Side-chain swaps in a nanobody designed against human RNA ligase 1

The target was human RNA ligase 1 (RLIG1): MKRLGSVQRKMPCVFVTEVKEEPSSKREHQPFKVLATETVSHKALDADIYSAIPTEKVDGTCCYVTTYKDQPYLWARLDRKPNKQAEKRFKNFLHSKENPKEFFWNVEEDFKPAPECWIPAKETEQINGNPVPDENGHIPGWVPVEKNNKQYCWHSSVVNYEFEIALVLKHHPDDSGLLEISAVPLSDLLEQTLELIGTNINGNPYGLGSKKHPLHLLIPHGAFQIRNLPSLKHNDLVSWFEDCKEGKIEGIVWHCSDGCLIKVHRHHLGLCWPIPDTYMNSRPVIINMNLNKCDSAFDIKCLFNHFLKIDNQKFVRLKDIIFDV

The starting nanobody, numbered sequentially along its chain, was: EVQLVESGGGLVQPGGSLRLSCAASGFTFDDYTMGWFRQAPGQEREFVALISWDSGDTDYSDSAYGRFTISRDNAKNTVYLQMNSLKPEDTGVYFCAAKLHSEWYTPSKYDYWGQGTQVTVSS

Folding the sequences together gives this model.
């Protein structure tokens, strides 16, 4: 049986990519962009991409559920990056076209100390107690989303540690064309990675909530499997992204049988994102909180209380959700 | 042999209504997304509406949204297009089309096509 993987590491592109400079009529210095070629990458072929489970790549920020202080906790992605001097050393090494894995990192000098309670991504290689940076010179990892940390206030809005629950968007179990928002036990999410989306995340590409009444949700990675993907050819994928209803998404994440995750983004194909009519907003959604409505423990302003007031309601599109406040 | 046979077209005044039907045979209807497309004289075929094979979920062009309703009856192997508040710009030949297992807005992606039924909206 195929299984869904965890987003612990940076995902390679399904195609071989090239760096191209983008022309700009308004600036001397033009940004560059990474574009896919027509060639399927060796990493994709080695992972047996043709047998993989294709899923929607959701545009948000990556989260992880694992234990903290003996209970299930939400963790936010925090990748450690080298300081400027170490980054310059690394870039100079790469200009000589040497293997990135042969570059010598002195993690204690090349990186700031890890933030308190930071943990490395699962299965990160360790040498002499130090995590080994990846091919991009980064050390992927996680920090716990603590209740009073204002830096992660939007992450905090989708969890309640007293009741050990999270706000989750998924397919309705009985109807694949219907979306469902519910409170899910954090223990059911243990060791899974999820995408946080909403009003204050990545420019709100799904149009959720409002500034006055923000709306945020968690989506388990791989929850939205693609039903009918065309052949893995550059032109077929471009046509699918542009002209298929199910293709109105940011990108694709393939979950390979060996646990490898491989992606493509619209931007890799020269296509625009965000777009106005997303697949996420092409399906109705029902609110099924599955909580005892007699429970008055929630703060009147919290997102869980807002959803409880509209429990059992159905909306034509996710972006049409309006709170009864 | 696959057949899609449209009916219900005709002449109607602006603001009027028509109901198009498309009877399908020769394939497993339940596995196909059904679509309606239209073609005005001198124009390319354009998307009007679709109804998904697996969920009955629908989508519409901007010009059809709010005025047209697509539906299907899998027991009768028939798809319908209810067209209300018709306008002269809705005039054209309306085609029924079928696509296996996916929802496309592009006519060239559809596997089977009917012969079309004429809809004329004029005073």
């Amino acid at each position: 049986m195929k299984r869904l993987g965890s987003v612990q590491r940076k995902m390679p592109c399904v195609f071989v990519t090239e760096v191209k400079e983008e022309p700009s009529s308004k600036r001397e210095h033009q940004p560059f962009k990474v574009l896919a070629t027509e060639t399927v990458s060796h990493k994709a072929l080695d992972a047996d991409i043709y047998s993989a489970i294709p899923t929607e790549k959701v545009d948000g920020t990556c989260c992880y559920v694992t234990t903290y202080k003996d209970q299930p906790y939400l963790w936010a992605r925090l990748d450690r990056k080298p300081n400027k001097q170490a980054e310059k050393r690394f870039k100079n090494f790469l200009h000589s076209k040497e293997n990135p894995k042969e570059f010598f990192w002195n993690v204690e000098e090349d990186f700031k100390p890890a933030p308190e309670c930071w943990i490395p991504a699962k299965e990160t290689e360790q040498i002499n107690g130090n995590p080994v940076p990846d091919e991009n010179g980064h050390i992927p990892g996680w920090v716990p989303v603590e209740k009073n940390n204002k830096q992660y206030c939007w992450h905090s809005s989708v969890v309640n540690y007293e009741f050990e629950i999270a706000l989750v968007l998924k397919h309705h179990p009985d109807d694949s064309g219907l979306l469902e928002i519910s409170a899910v036990p954090l223990s059911d999410l243990l060791e899974q990675t999820l995408e946080l989306i909403g009003t204050n995340i990545n420019g709100n590409p799904y149009g959720l909530g409002s500034k006055k009444h923000p709306l945020h949700l968690l989506i388990p990675h791989g929850a939205f499997q693609i039903r009918n993907l065309p052949s893995l050819k550059h032109n077929d994928l471009v046509s699918w992204f542009e002209d298929c209803k199910e293709g109105k998404i940011e990108g694709i994440v393939w979950h390979c049988s060996d646990g490898c995750l491989i992606k493509v983004h619209r931007h890799h194909l020269g296509l625009c994102w965000p777009i106005p009519d997303t697949y996420m907003n092409s399906r109705p959604v029902i609110i099924n909180m599955n909580l005892n409505k007699c429970d008055s423990a929630f703060d009147i302003k919290c997102l869980f209380n807002h959803f409880l007031k509209i429990d059992n309601q159905k909306f034509v599109r996710l972006k049409d959700i309006i709170f009864d406040v | 042999e696959v057949q899609l046979v449209e009916s219900g077209g005709g002449l109607v005044q602006p603001g009027g209504s028509l109901r198009l039907s498309c009877a399908a045979s020769g394939f497993t209807f339940d596995d196909y997304t059904m679509g309606w497309f239209r073609q005005a004289p001198g124009q390319e075929r354009e998307f009007v509406a679709l109804i998904s094979w697996d969920s009955g979920d629908t989508d519409y062009s901007d010009s059809a949204y709010g005025r047209f309703t697509i539906s299907r009856d899998n027991a009768k192997n028939t798809v319908y297009l209810q067209m209300n508040s018709l306008k002269p710009e809705d005039t054209g030949v309306y085609f029924c089309a079928a696509k296996l297992h996916s929802e496309w807005y592009t006519p060239s992606k559809y596997d089977y096509w009917g012969q079309g039924t004429q809809v004329t909206v004029s005073s």

All structures and outcomes described here were predicted computationally, and none has been tested by experiment.

Round 1 made D57E/Y65R, lengthening an acid in the binder's CDR2 loop and placing a positive charge in its framework. The starting design could not be placed reliably on the target, so the contacts of Asp57 and Tyr65 were unknown. The binder bearing D57E/Y65R was predicted, with some doubt, to engage the target less tightly than the running best. Its placement was also uncertain, leaving no structural explanation, and the swaps were dropped.

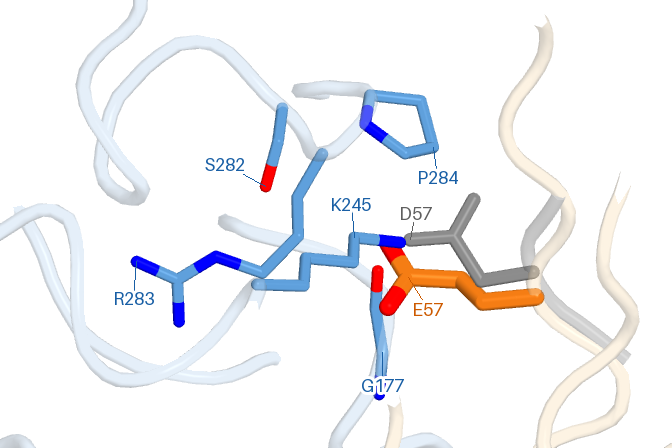
D57E is shown with target Gly177, Lys245 and Arg283, with the old side chain gray, the new one orange and target residues blue. Each close-up shows one of several predicted models, with close polar atoms joined by dashes; a bond that most other predictions lack is treated as absent in the text.

Round 2 tried S55R in CDR2, exchanging a small serine with unknown partners for a long, basic arginine. Against the running best, predicted binding was about equivalent. No clear binding mode emerged, and Ser55 stayed.

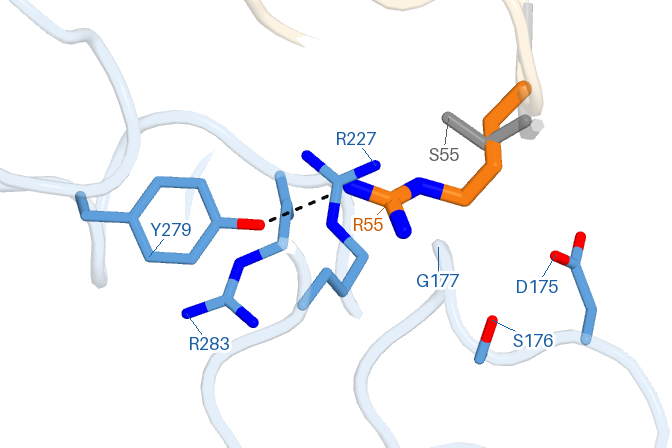
S55R is shown with target Asp175, Ser176, Gly177 and Arg227.

Round 3 tested Y65R/E103Q, pairing the framework arginine with removal of a negative charge in CDR3. Neither original residue had assignable contacts. In short, the prediction was probably worse binding. The complex remained too ill-defined to suggest why, and the starting design was kept.

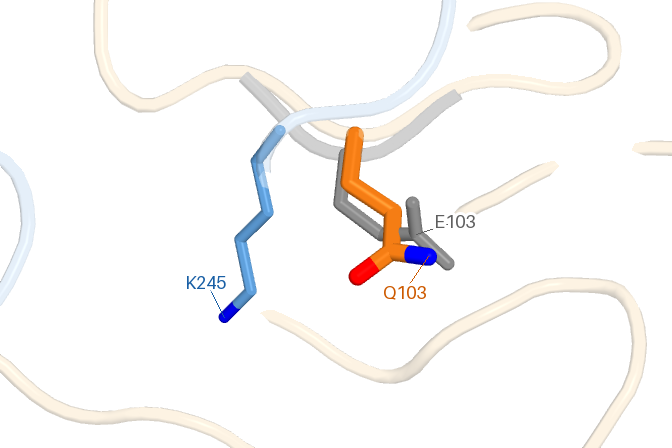
E103Q is shown with target Lys245, with the old binder overlaid on the new pose.

Round 4 made Y65R/W104Y/Y105W, combining the framework swap with an exchange of two neighboring CDR3 aromatics whose partners were likewise unknown. As modelled, this binder probably engaged the target less tightly than the running best. It offered no dependable contacts to interpret and was set aside.

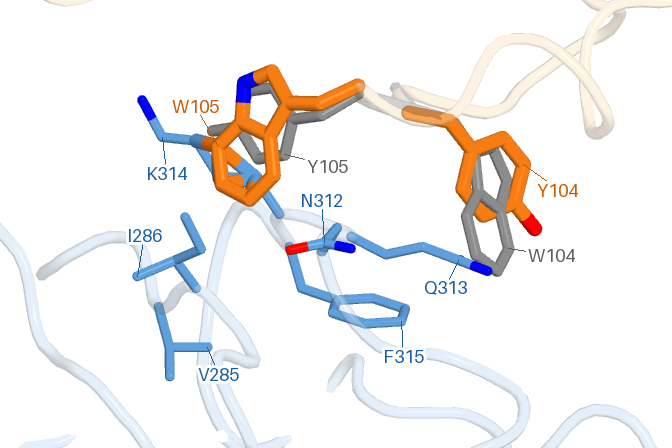
W104Y and Y105W are shown with target Val285, Ile286 and Phe315, with the old binder overlaid on the new pose.

Round 5 introduced D30S/S102M, replacing a CDR1 acid and a CDR3 serine, neither with known contacts. Against the running best, predicted binding was far stronger. The nanobody now adopted a defined position, with its Met102 resting against target Asn228, Leu229 and Pro230, while Ser30 made no lasting contact. The flexible, nonpolar methionine plausibly covered a loop surface that serine was too short and polar to use, although the swaps were not tested separately. Both were carried forward.

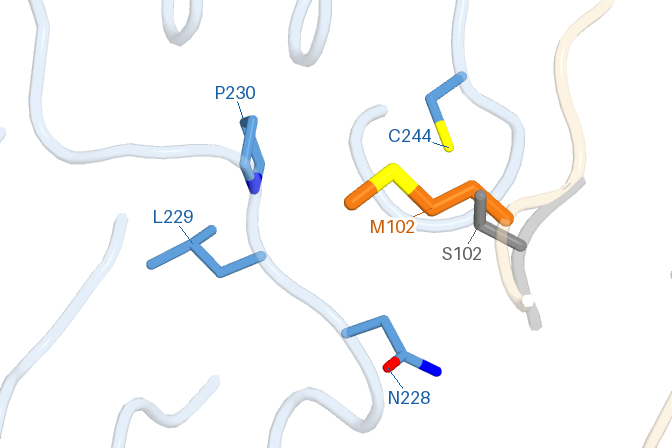
S102M is shown with target Asn228, Leu229, Pro230 and Cys244.

Round 6 tried S30D/Y65R/M102A. Binder Ser30 had no regular partner, Tyr65 grazed target Val316, and Met102 lay on the target's Asn228 to Pro230 loop. In short, far worse binding was expected. The defined placement disappeared, perhaps because alanine's lone methyl group could not cover the loop, though the other swaps may have contributed. None was kept.

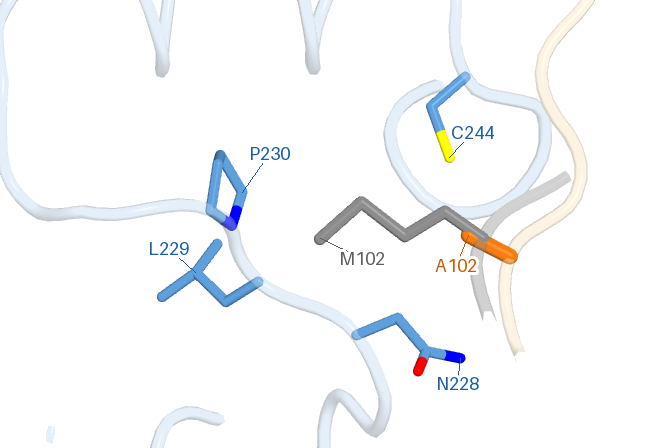
M102A is shown with target Asn228, Leu229, Pro230 and Cys244.

Round 7 made D31R/S52N/D57N. In CDR1, Asp31 had no persistent contact. In CDR2, Ser52 brushed target Arg227, and Asp57 lightly touched target Gly177, Lys245 and Arg283. The binder bearing these swaps was predicted to engage the target far less tightly than the running best. It no longer docked reliably and was discarded. Such faint original contacts did not explain so large a loss.

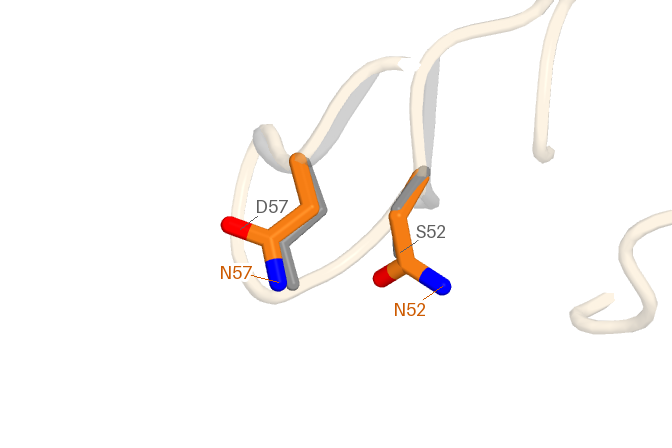
D57N and S52N are shown with the old binder overlaid on the new pose and no target residue near enough to draw.

Round 8 tested D31R/Y65R, again replacing the unengaged Asp31 and the Tyr65 that skimmed target Val316. Against the running best, computed binding was weaker. Binder Arg31 found no steady partner, and Arg65 sat near target Arg317. Elsewhere, binder Trp53 gained a hydrogen bond and packing with target Asn228, but Met102 lost its packing against Asn228 and Leu229, as did Glu103 against target Lys245. Repulsion between Arg65 and Arg317, together with the loosened CDR3, may have outweighed the gain. The swaps were dropped.

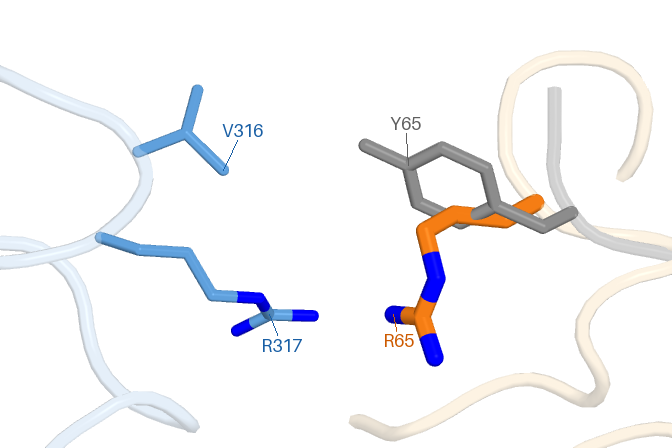
Y65R is shown with target Val316 and Arg317.

Round 9 tried D31R/D57N, starting from the same unengaged Asp31 and from Asp57 at the fringe of target Gly177, Lys245 and Arg283. In short, better binding was predicted. Binder Asn57 settled against Gly177 and hydrogen-bonded to its backbone, Arg31 remained without a partner, and Asp54 lost its packing against target Arg227. An amide can donate a hydrogen bond where a carboxylate cannot, which may have suited this target loop. Both swaps were carried forward. This design differed from that of round 7 only in retaining Ser52, so S52N was unfavorable in that setting.

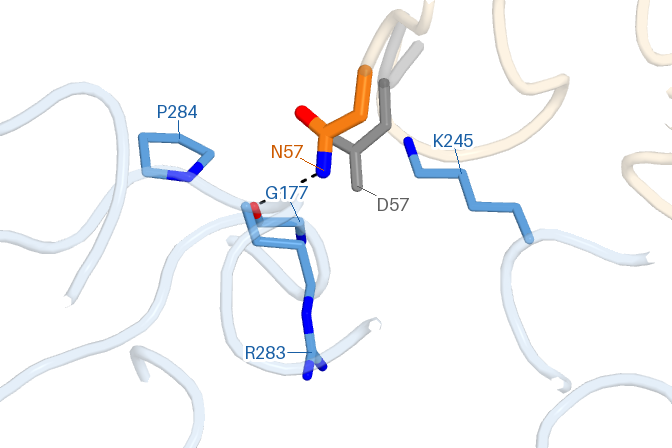
D57N is shown with target Gly177, Lys245, Arg283 and Pro284.

Round 10 introduced D54Q/W104L. In CDR2, Asp54 formed a salt bridge with target Arg227, and in CDR3, Trp104 lay across target Ser239, Trp240, Asp243 and Cys244. The binder bearing D54Q/W104L was predicted to hold the target far less tightly than the running best. Its position became uncertain, and it was set aside. Glutamine lacks the charge for a salt bridge and leucine lacks tryptophan's broad face, so either swap could have been responsible.

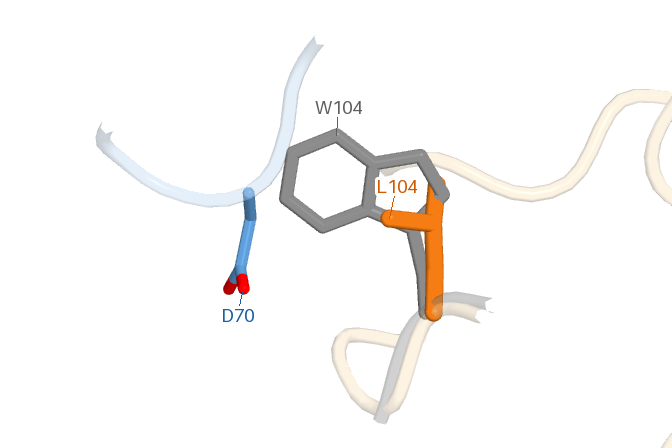
W104L is shown with target Asp70, with the old binder overlaid on the new pose.

Round 11 made S52N/Y65R, where binder Ser52 and Tyr65 had only glancing contact with target Arg227 and Arg317, respectively. Against the running best, predicted binding was stronger, and both swaps were adopted. Neither new residue touched the target consistently. Binder Glu103 traded its salt bridge with target Arg227 for one with Lys245 and moved clear of the like-charged target Glu246, while binder Thr58 lost a backbone hydrogen bond to Lys245.

Better charge pairing around Glu103 may have helped. This design was also the round 7 variant plus Y65R, so a swap previously seen only in losing combinations was beneficial here. Direct contacts did not explain that dependence on context.

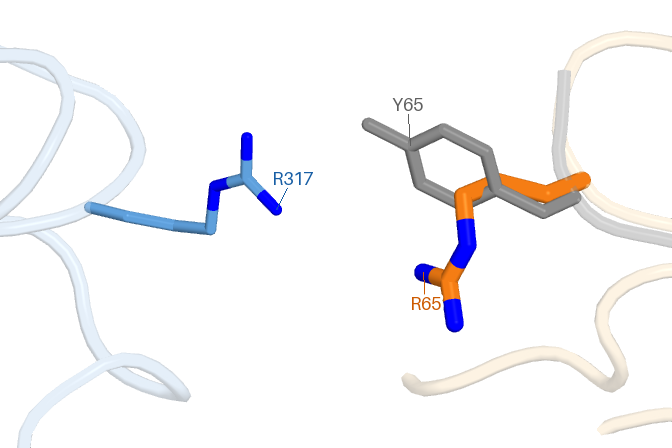
Y65R is shown with target Arg317.

Round 12 tested N57D/M102F. Binder Asn57 was hydrogen-bonded to the backbone of target Gly177, and Met102 covered target Asn228, Leu229 and Pro230. In short, the prediction was far worse binding. No trustworthy arrangement remained, and both swaps were rejected. Aspartate may have forfeited the hydrogen bond, or the rigid phenyl ring may have fitted the loop less well than methionine.

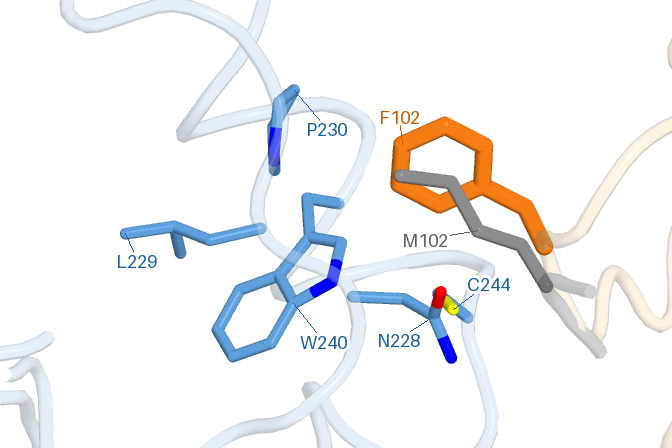
M102F is shown with target Asn228, Leu229, Pro230 and Trp240.

Round 13 tried W104I alone, replacing the CDR3 ring that spanned target Ser239, Trp240, Asp243 and Cys244. The binder bearing W104I was predicted to engage the target far less tightly than the running best. It lost its defined placement, and Trp104 was retained. Consistent with the leucine of round 10, this suggested that the largely helical patch needed a broad, flat side chain and that hydrophobicity alone was insufficient.

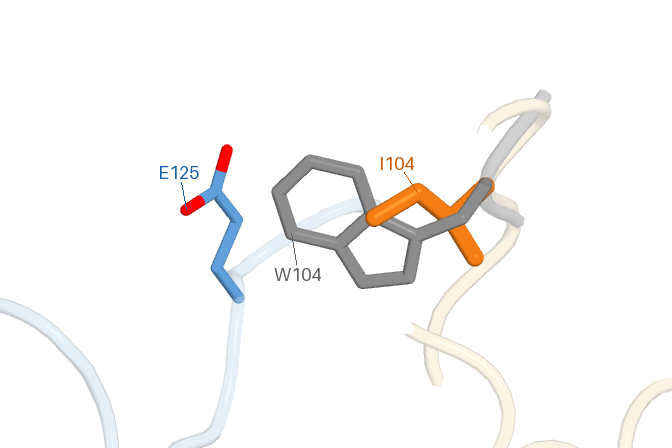
W104I is shown with target Glu125, with the old binder overlaid on the new pose.

Round 14 made N57D/M102Q, again altering the binder's partners for target Gly177 and the Asn228 to Pro230 loop. Against the running best, modelled binding was far weaker. The complex became poorly defined, and the swaps were dropped. Glutamine has roughly methionine's reach, but its polar tip may have suited Leu229 and Pro230 poorly. Because N57D was shared with round 12, it could also have accounted for both losses.

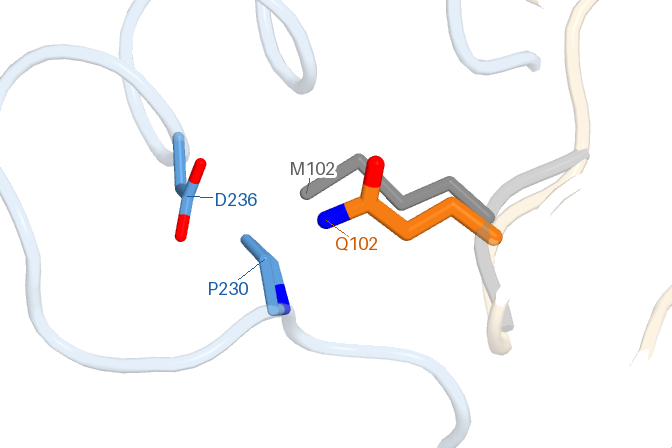
M102Q is shown with target Pro230 and Asp236.

The best design overall came from round 11 and carried D30S/D31R/S52N/D57N/Y65R/S102M. It was predicted to bind far better than the start, with moderate confidence in the modelled interface. Its sequence was: EVQLVESGGGLVQPGGSLRLSCAASGFTFSRYTMGWFRQAPGQEREFVALINWDSGNTDYSDSARGRFTISRDNAKNTVYLQMNSLKPEDTGVYFCAAKLHMEWYTPSKYDYWGQGTQVTVSS

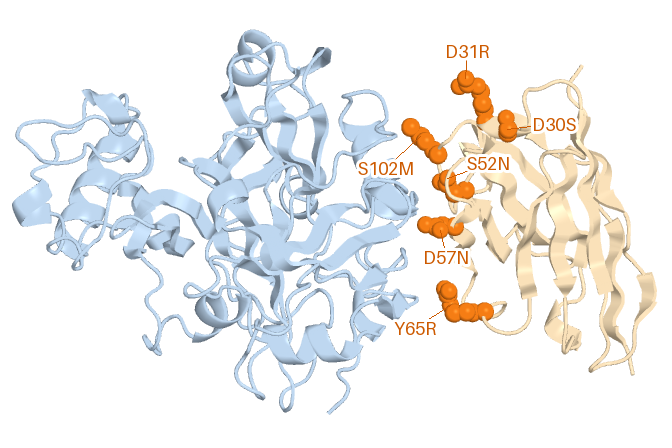
The whole final complex is shown with the target pale blue, the binder pale orange and side chains that differ from the start as orange spheres.

The predictions favored an interface carried mainly by CDR3, with a large aromatic at binder position 104 against target Ser239, Trp240, Asp243 and Cys244, and a flexible, nonpolar side chain at 102 against target Asn228 to Pro230. Trp104 was supported by a single swap, whereas Met102 was only ever changed alongside other residues. Around them, binder Glu103 made a salt bridge and a backbone hydrogen bond with target Lys245. Binder Tyr105 and Thr106 both hydrogen-bonded to target Asp243, with the tyrosine also lying against Cys244, Lys245 and Lys248. In CDR2, the favored design offered an acid at 54 to target Arg227 and a neutral amide at 57 to the Gly177 backbone.

The predictions disfavored smaller aliphatic residues at binder position 104, along with combinations that replaced Met102, neutralized Asp54 or restored Asp57. Asn52 and Arg65 were favored only together, so the results argued against introducing either without the other.